# Side-chain replacements in a nanobody against a HEAT repeat protein

The target is a HEAT repeat domain-containing protein from Actinomycetes, possibly a single domain of it: MAVNEELDNLSSKELHDRAVRLAARRGDVKYLWQLLTRIPAAEAAAGNLGESEADIKYVLPLLDDYIHAGDGAVAEQLRPFYLDYLLQHSE

The starting nanobody, numbered sequentially like the target: EVQLVESGGGLVQPGGSLRLSCVGSGRTSLIFLVGWYRQAPGQEPEFLARILLTTFTDYADSVKGRFTISRDLAKSTVYLQMDYLKPEDTAVYYCNAHLFRTFDEAWGQGTQVTVSS

All structures and outcomes here were computed, and none was measured in an assay.

## Leucine in place of Phe56

Binder Phe56, in CDR2, rested against target Val20, Arg21 and Ile67. Leucine was evaluated there, and the predicted effect on binding was unfavorable. It no longer reached Ile67, and binder Asp58 lost its salt bridge to target Arg21. Leucine was probably too small to span this patch.

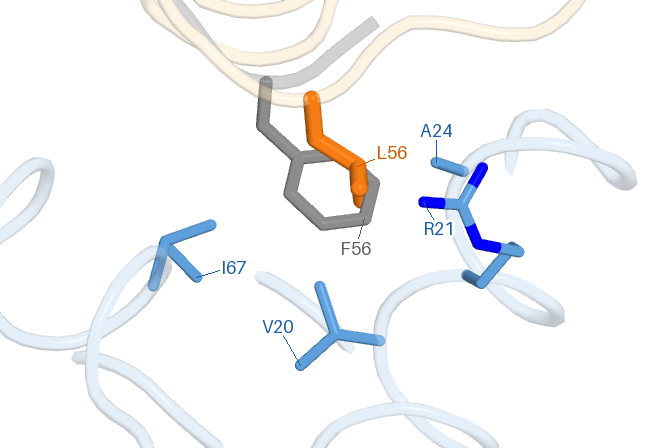
Leucine in place of Phe56 near target Val20, Arg21 and Ile67, with the old side chain gray, the new one orange and target residues blue. The close-ups each come from a single predicted structure, whose polar contacts are dashed; the discussion ignores those that don't recur across predictions.

## Tyrosine in place of Leu53, asparagine of Tyr59, histidine of Phe100

Binder Leu53 touched target Leu63 and Asp64, Tyr59's backbone hydrogen-bonded to target Arg25, and Phe100 met target Trp33, Ile56 and Leu60. With all three replaced, binding was expected to fall sharply. No reliable pose emerged, leaving the cause unresolved.

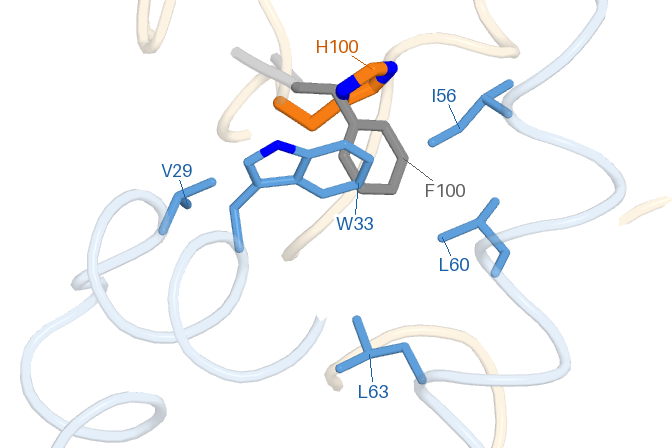
Histidine in place of Phe100, with target Trp33, Ile56 and Leu60.

## Phenylalanine in place of Ser29, isoleucine of Phe56, tryptophan of Asp58

Binder Ser29 grazed target Glu53 and Ile56, Phe56 covered its helical patch, and Asp58 paired with target Arg21 and Arg25. Together, the replacements appeared to disfavor predicted binding. Phe29 made closer contact, but the new isoleucine missed Arg21, and tryptophan could not form Asp58's salt bridges, a likely cost.

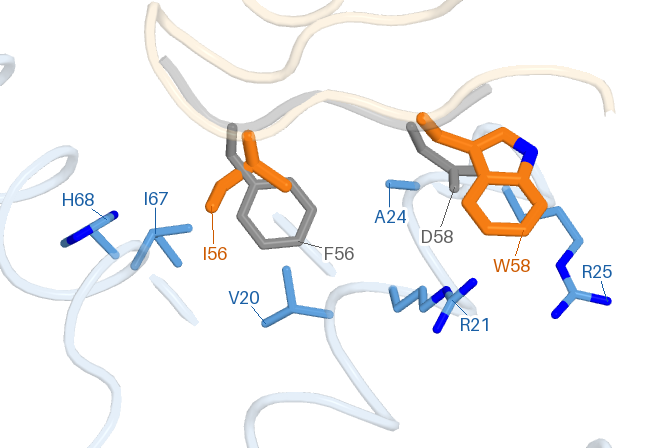
Isoleucine and tryptophan in place of Phe56 and Asp58, with target Val20, Arg21, Arg25 and Ile67.

## Leucine in place of Phe103

Binder Phe103, in CDR3, lay against target Val29, Lys30 and Trp33. The computed verdict on leucine was favorable, and this became the best design so far. Leucine kept Val29 and Trp33, while binder Phe32 gained target Trp33 and Leu36. The smaller side chain may have let that neighboring ring settle in.

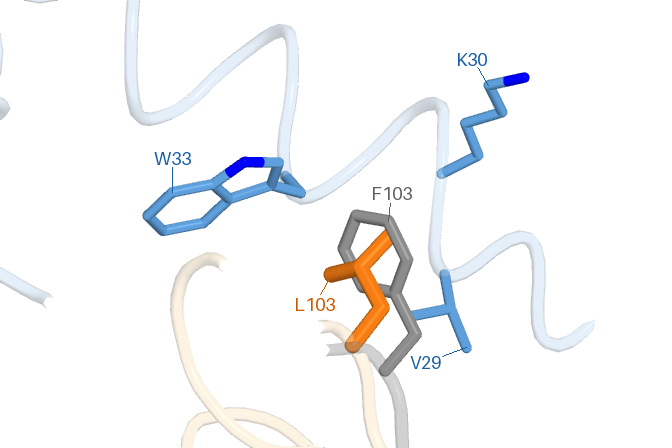
Leucine in place of Phe103, with target Val29, Lys30 and Trp33.

## Histidine in place of Leu52, glutamine of Thr54

Binder Leu52 contacted target Leu32 and Ile67, and Thr54 hydrogen-bonded to target Asp64 through backbone and side chain. This variant was expected to bind far more weakly than the best design so far. Its pose was uncertain; histidine may have suited the nonpolar patch poorly, or glutamine been too long for Asp64.

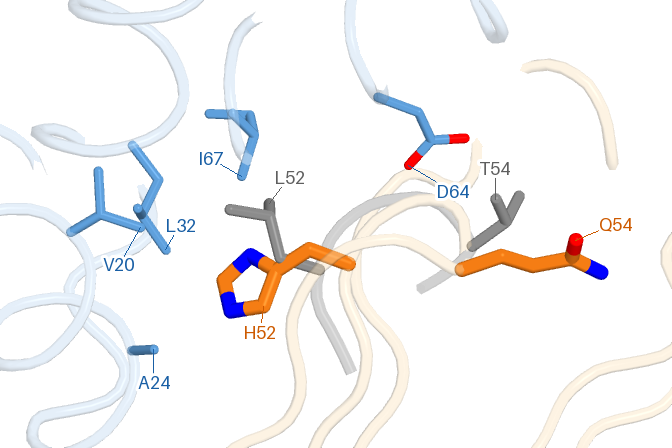
Histidine and glutamine in place of Leu52 and Thr54, overlaid on the earlier pose near target Leu32, Asp64 and Ile67.

## Serine in place of Leu53, tyrosine of Phe56

Binder Leu53 now touched target Leu36, Leu63 and Asp64, and Phe56 still met target Val20, Arg21 and Ile67. As a pair, the replacements appeared to strongly disfavor modelled binding. No dependable pose resulted. Both added polarity at largely hydrophobic contacts, so either could have been responsible.

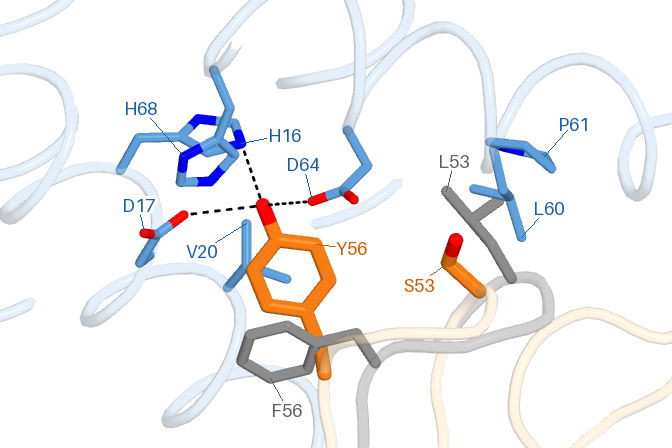
Serine and tyrosine in place of Leu53 and Phe56, with target Val20, Leu60 and Asp64.

## Valine in place of Leu52, asparagine of Leu103

Binder Leu52 bridged target Leu32 and Ile67, while Leu103 lay on target Val29 and Trp33. The prediction for this variant was unfavorable. Valine exchanged Ile67 for target Ala24, and asparagine left Trp33, suggesting a loss of hydrophobic cover at both sites.

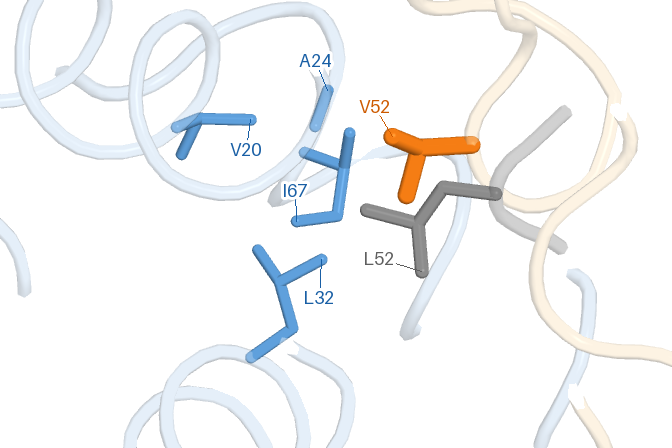
Valine in place of Leu52, with target Ala24, Leu32 and Ile67.

## Asparagine in place of Ser29 and Asp58, tryptophan of Tyr59

Binder Ser29 touched target Glu53 and Lys57, Asp58 paired with target Arg21 and Arg25, and Tyr59's backbone bonded to Arg25. Binding was expected to drop steeply with these replacements. Asn29 kept both partners, but Asn58 met only target Ala24 and Trp59 had no stable contact. Releasing the two arginines probably mattered.

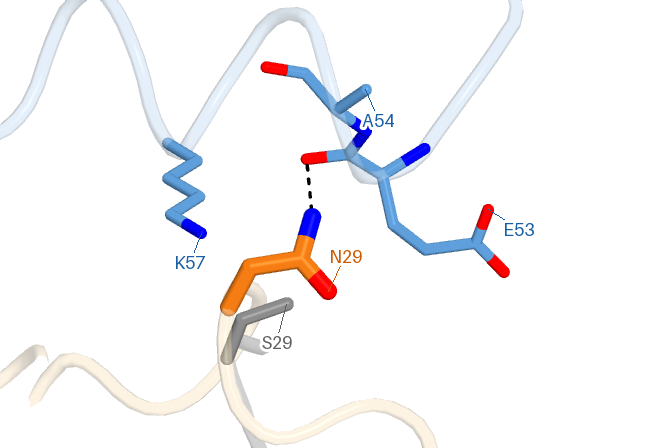
Asparagine in place of Ser29, with target Glu53, Ala54 and Lys57.

## Leucine in place of Phe56, alongside Leu103

Binder Phe56 still spanned target Val20, Arg21 and Ile67. Taken on its own, leucine again appeared to disfavor predicted binding. This time it held Ile67 but missed Arg21, and binder Asp58 again lost that salt bridge. Leucine seemed able to cover only part of the patch.

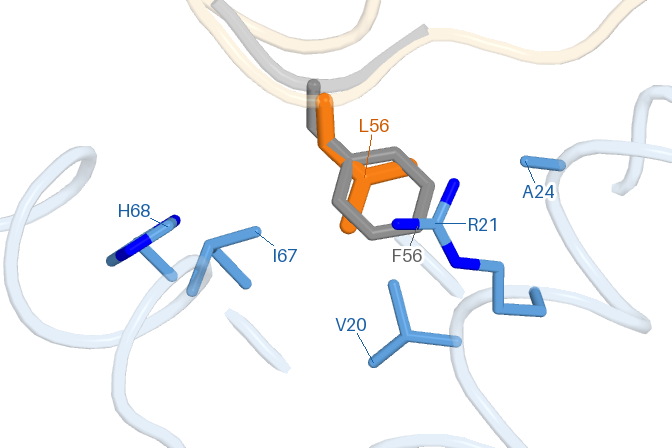
Leucine in place of Phe56, with target Val20, Arg21 and Ile67.

## Methionine in place of Leu33, aspartate of Leu52

Binder Leu33 touched target Val29 and Leu32, and Leu52 touched target Leu32 and Ile67. The computed effect on binding was strongly unfavorable. The variant could not be placed reliably. Burying aspartate's charge among hydrophobic residues was a plausible cause, though it was not tested alone.

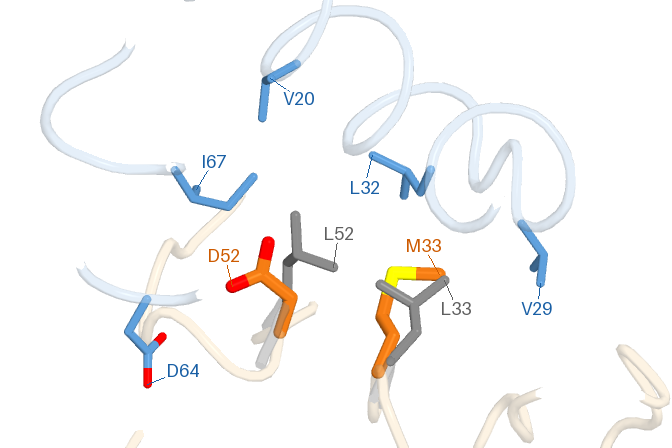
Methionine and aspartate in place of Leu33 and Leu52, overlaid on the earlier pose near target Val29, Leu32 and Ile67.

## Aspartate in place of Tyr59, isoleucine of His98, leucine of Phe100

Binder Tyr59 bonded to target Arg25, His98 touched target Val29, and Phe100 reached target Trp33, Ile56, Leu60 and Leu63. Binding was expected to decrease greatly. The first two positions kept their contacts, while leucine lost Leu60 and Leu63, and binder Phe32 left Trp33. Thinner packing may have contributed.

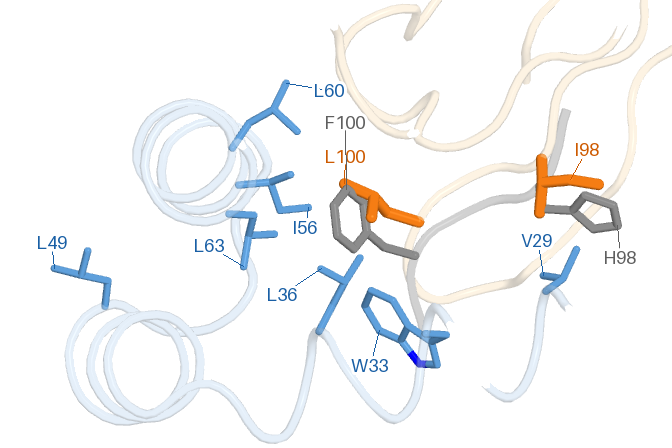
Isoleucine and leucine in place of His98 and Phe100, with target Val29, Trp33, Ile56 and Leu60.

## Serine in place of Phe100, glycine of Arg101

Binder Phe100 covered that same hydrophobic group, and Arg101 touched target Trp33 and Gly50. Together, the replacements appeared to favor predicted binding, and both were carried forward. Serine kept only Trp33, which glycine merely brushed, but binder Phe32 gained target Leu32 and Leu103 gained target Lys30. A less bulky CDR3 may have seated its neighbors better.

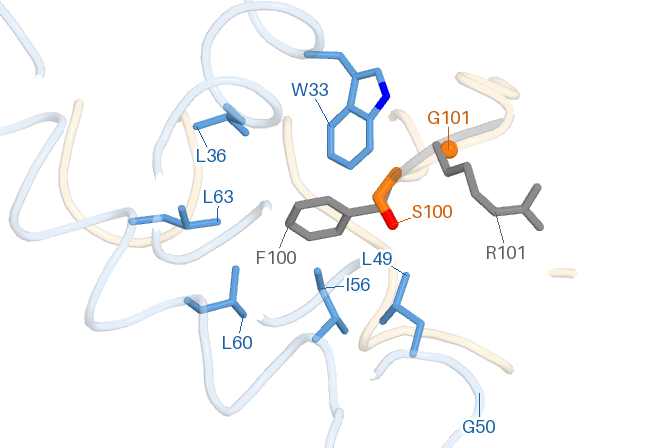
Serine and glycine in place of Phe100 and Arg101, with target Trp33, Gly50, Ile56 and Leu60.

## Isoleucine in place of Phe32, phenylalanine of Ser100

Binder Phe32, in CDR1, now contacted target Val29, Leu32, Trp33 and Leu36, while Ser100 touched Trp33. The prediction for this pair was strongly unfavorable. Phe100 added target Leu49 and Ile56, but isoleucine only skimmed Val29. The added packing apparently could not make up for the lost ring at 32.

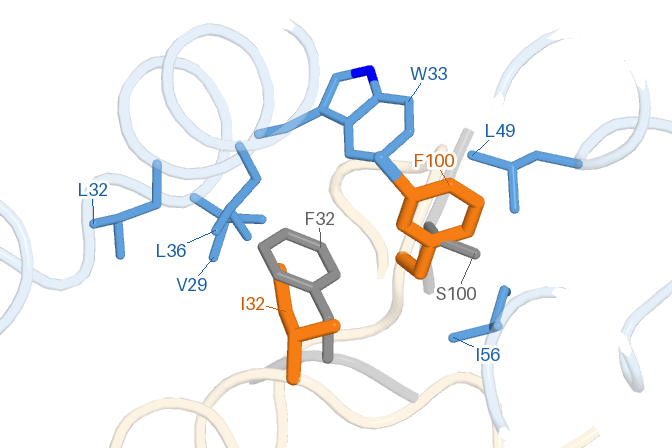
Isoleucine and phenylalanine in place of Phe32 and Ser100, with target Val29, Leu32, Trp33 and Leu36.

## Glutamate in place of Gly101

Binder Gly101 made only glancing contact with target Trp33. With glutamate there, binding was expected to decrease relative to the best design so far. The contacts were unchanged and did not explain this; lost flexibility or repulsion from an acidic target were possibilities.

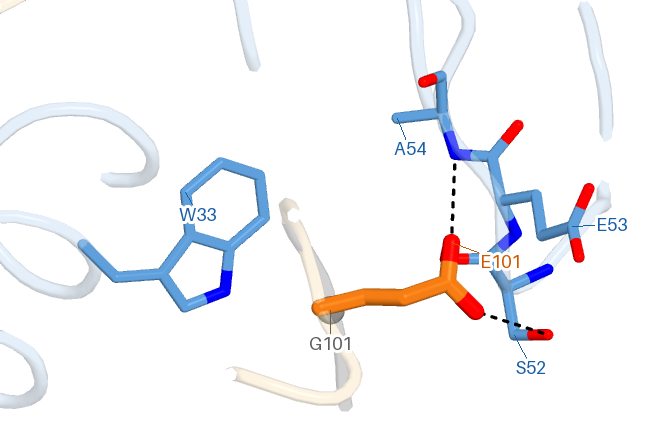
Glutamate in place of Gly101, with target Trp33, Ser52 and Glu53.

## Alanine in place of Phe32, asparagine of Thr55

Binder Phe32 lay against target Val29, Leu32, Trp33 and Leu36, and Thr55 hydrogen-bonded to target Asp64. Jointly, the replacements appeared to strongly disfavor modelled binding. No trustworthy pose was found. Alanine would have left Phe32's site largely empty, although asparagine could also have contributed.

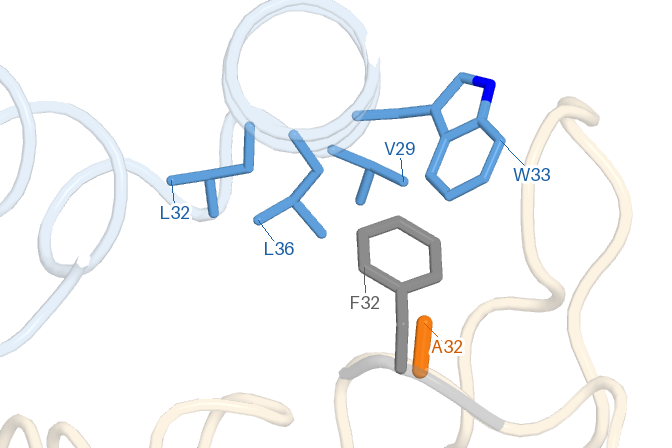
Alanine in place of Phe32, overlaid on the earlier pose near target Val29, Leu32, Trp33 and Leu36.

## Arginine in place of Leu30, tyrosine of His98, serine of Thr102

Binder Leu30 and Thr102 had no lasting target contact, and His98 touched target Val29. The computed verdict was favorable, and all three entered the best design so far. Tyr98 kept Val29. Arg30 hydrogen-bonded to the backbone of target Ser52 and Ala54 and lay against target Glu53 and Asp55, while Ser102 bonded to Ser52, backbone to backbone. Engaging this acidic loop probably helped, though no replacement was isolated.

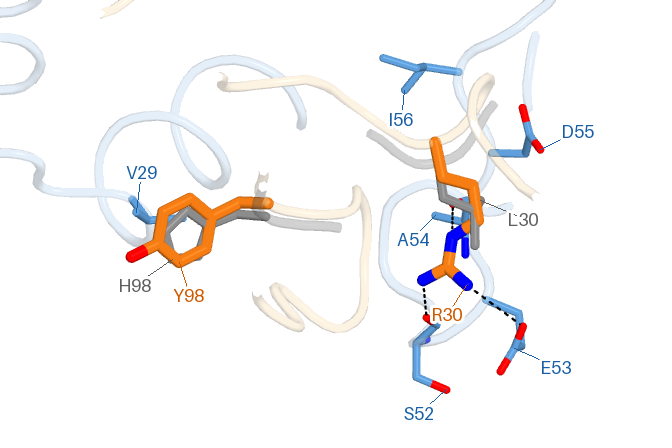
Arginine and tyrosine in place of Leu30 and His98, with target Val29, Ser52, Glu53, Ala54 and Asp55.

## Serine in place of Arg50, tyrosine of Ser100, arginine of Leu103

Binder Arg50 and Ser100 hydrogen-bonded to the backbone of target Ala24 and Ala54, respectively, and Leu103 met target Val29, Lys30 and Trp33. Binding was expected to weaken greatly. Both bonds vanished, Arg103 found no stable partner, and binder Arg30 lost its backbone bonds. Several anchors seemed to give way at once.

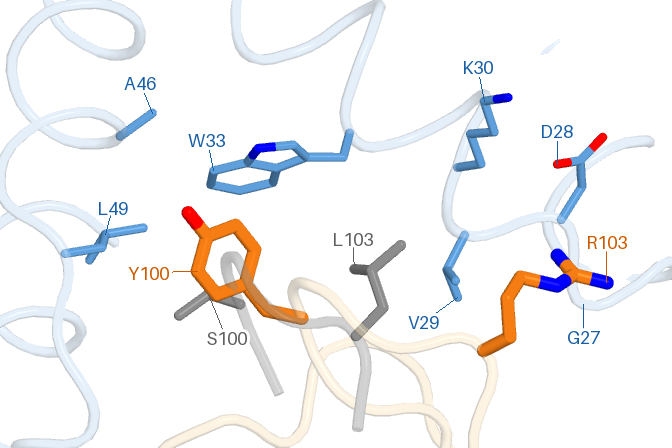
Tyrosine and arginine in place of Ser100 and Leu103, with target Val29, Lys30 and Trp33.

## Arginine in place of Ser29 and Tyr59

Binder Ser29 hydrogen-bonded to target Asp55 and touched target Lys57, while Tyr59 only brushed target Arg25. Together, the arginines appeared to disfavor predicted binding. Arg59 made no lasting contact. Arg29 formed a salt bridge with Asp55 but sat close to the positive Lys57, and binder Arg30 lost Ala54 and Asp55, which may have outweighed the gain.

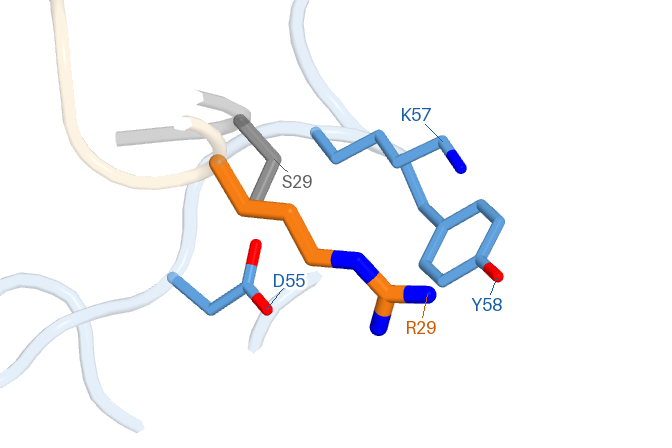
Arginine in place of Ser29, with target Asp55, Lys57 and Tyr58.

## The final design and what this target wants

The best design carried Arg30, Tyr98, Ser100, Gly101, Ser102 and Leu103. It had a confidently modelled interface and was predicted to bind far better than the start.

Its sequence: EVQLVESGGGLVQPGGSLRLSCVGSGRTSRIFLVGWYRQAPGQEPEFLARILLTTFTDYADSVKGRFTISRDLAKSTVYLQMDYLKPEDTAVYYCNAYLSGSLDEAWGQGTQVTVSS

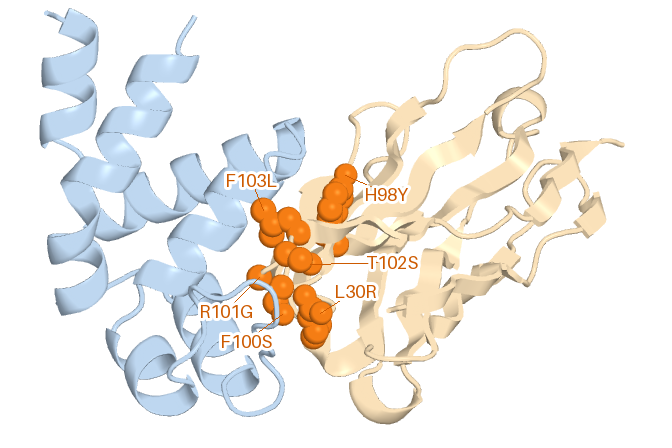
The final complex, with the target pale blue, the binder pale orange and the replaced side chains as orange spheres.

The predictions favored a hydrophobic core against the target's helices: binder Phe32 and Leu103 around target Val29 and Trp33, Leu52 and Leu53 toward target Leu32, Leu63 and Ile67, and Phe56 across target Val20, Arg21 and Ile67. Around it, the favored design kept binder Asp58 facing target Arg21 and Arg25, Thr54 bonded to target Asp64, and Arg50 bonded to the backbone of target Ala24. At the target's acidic loop, the predictions favored Arg30 together with small residues at binder positions 100 to 102.

They argued against leucine at binder position 56 and glutamate at 101. Less directly, since these came in combinations, they argued against shrinking Phe32, putting polar groups in the core, removing Asp58's charge, or placing a positive charge beside target Lys57.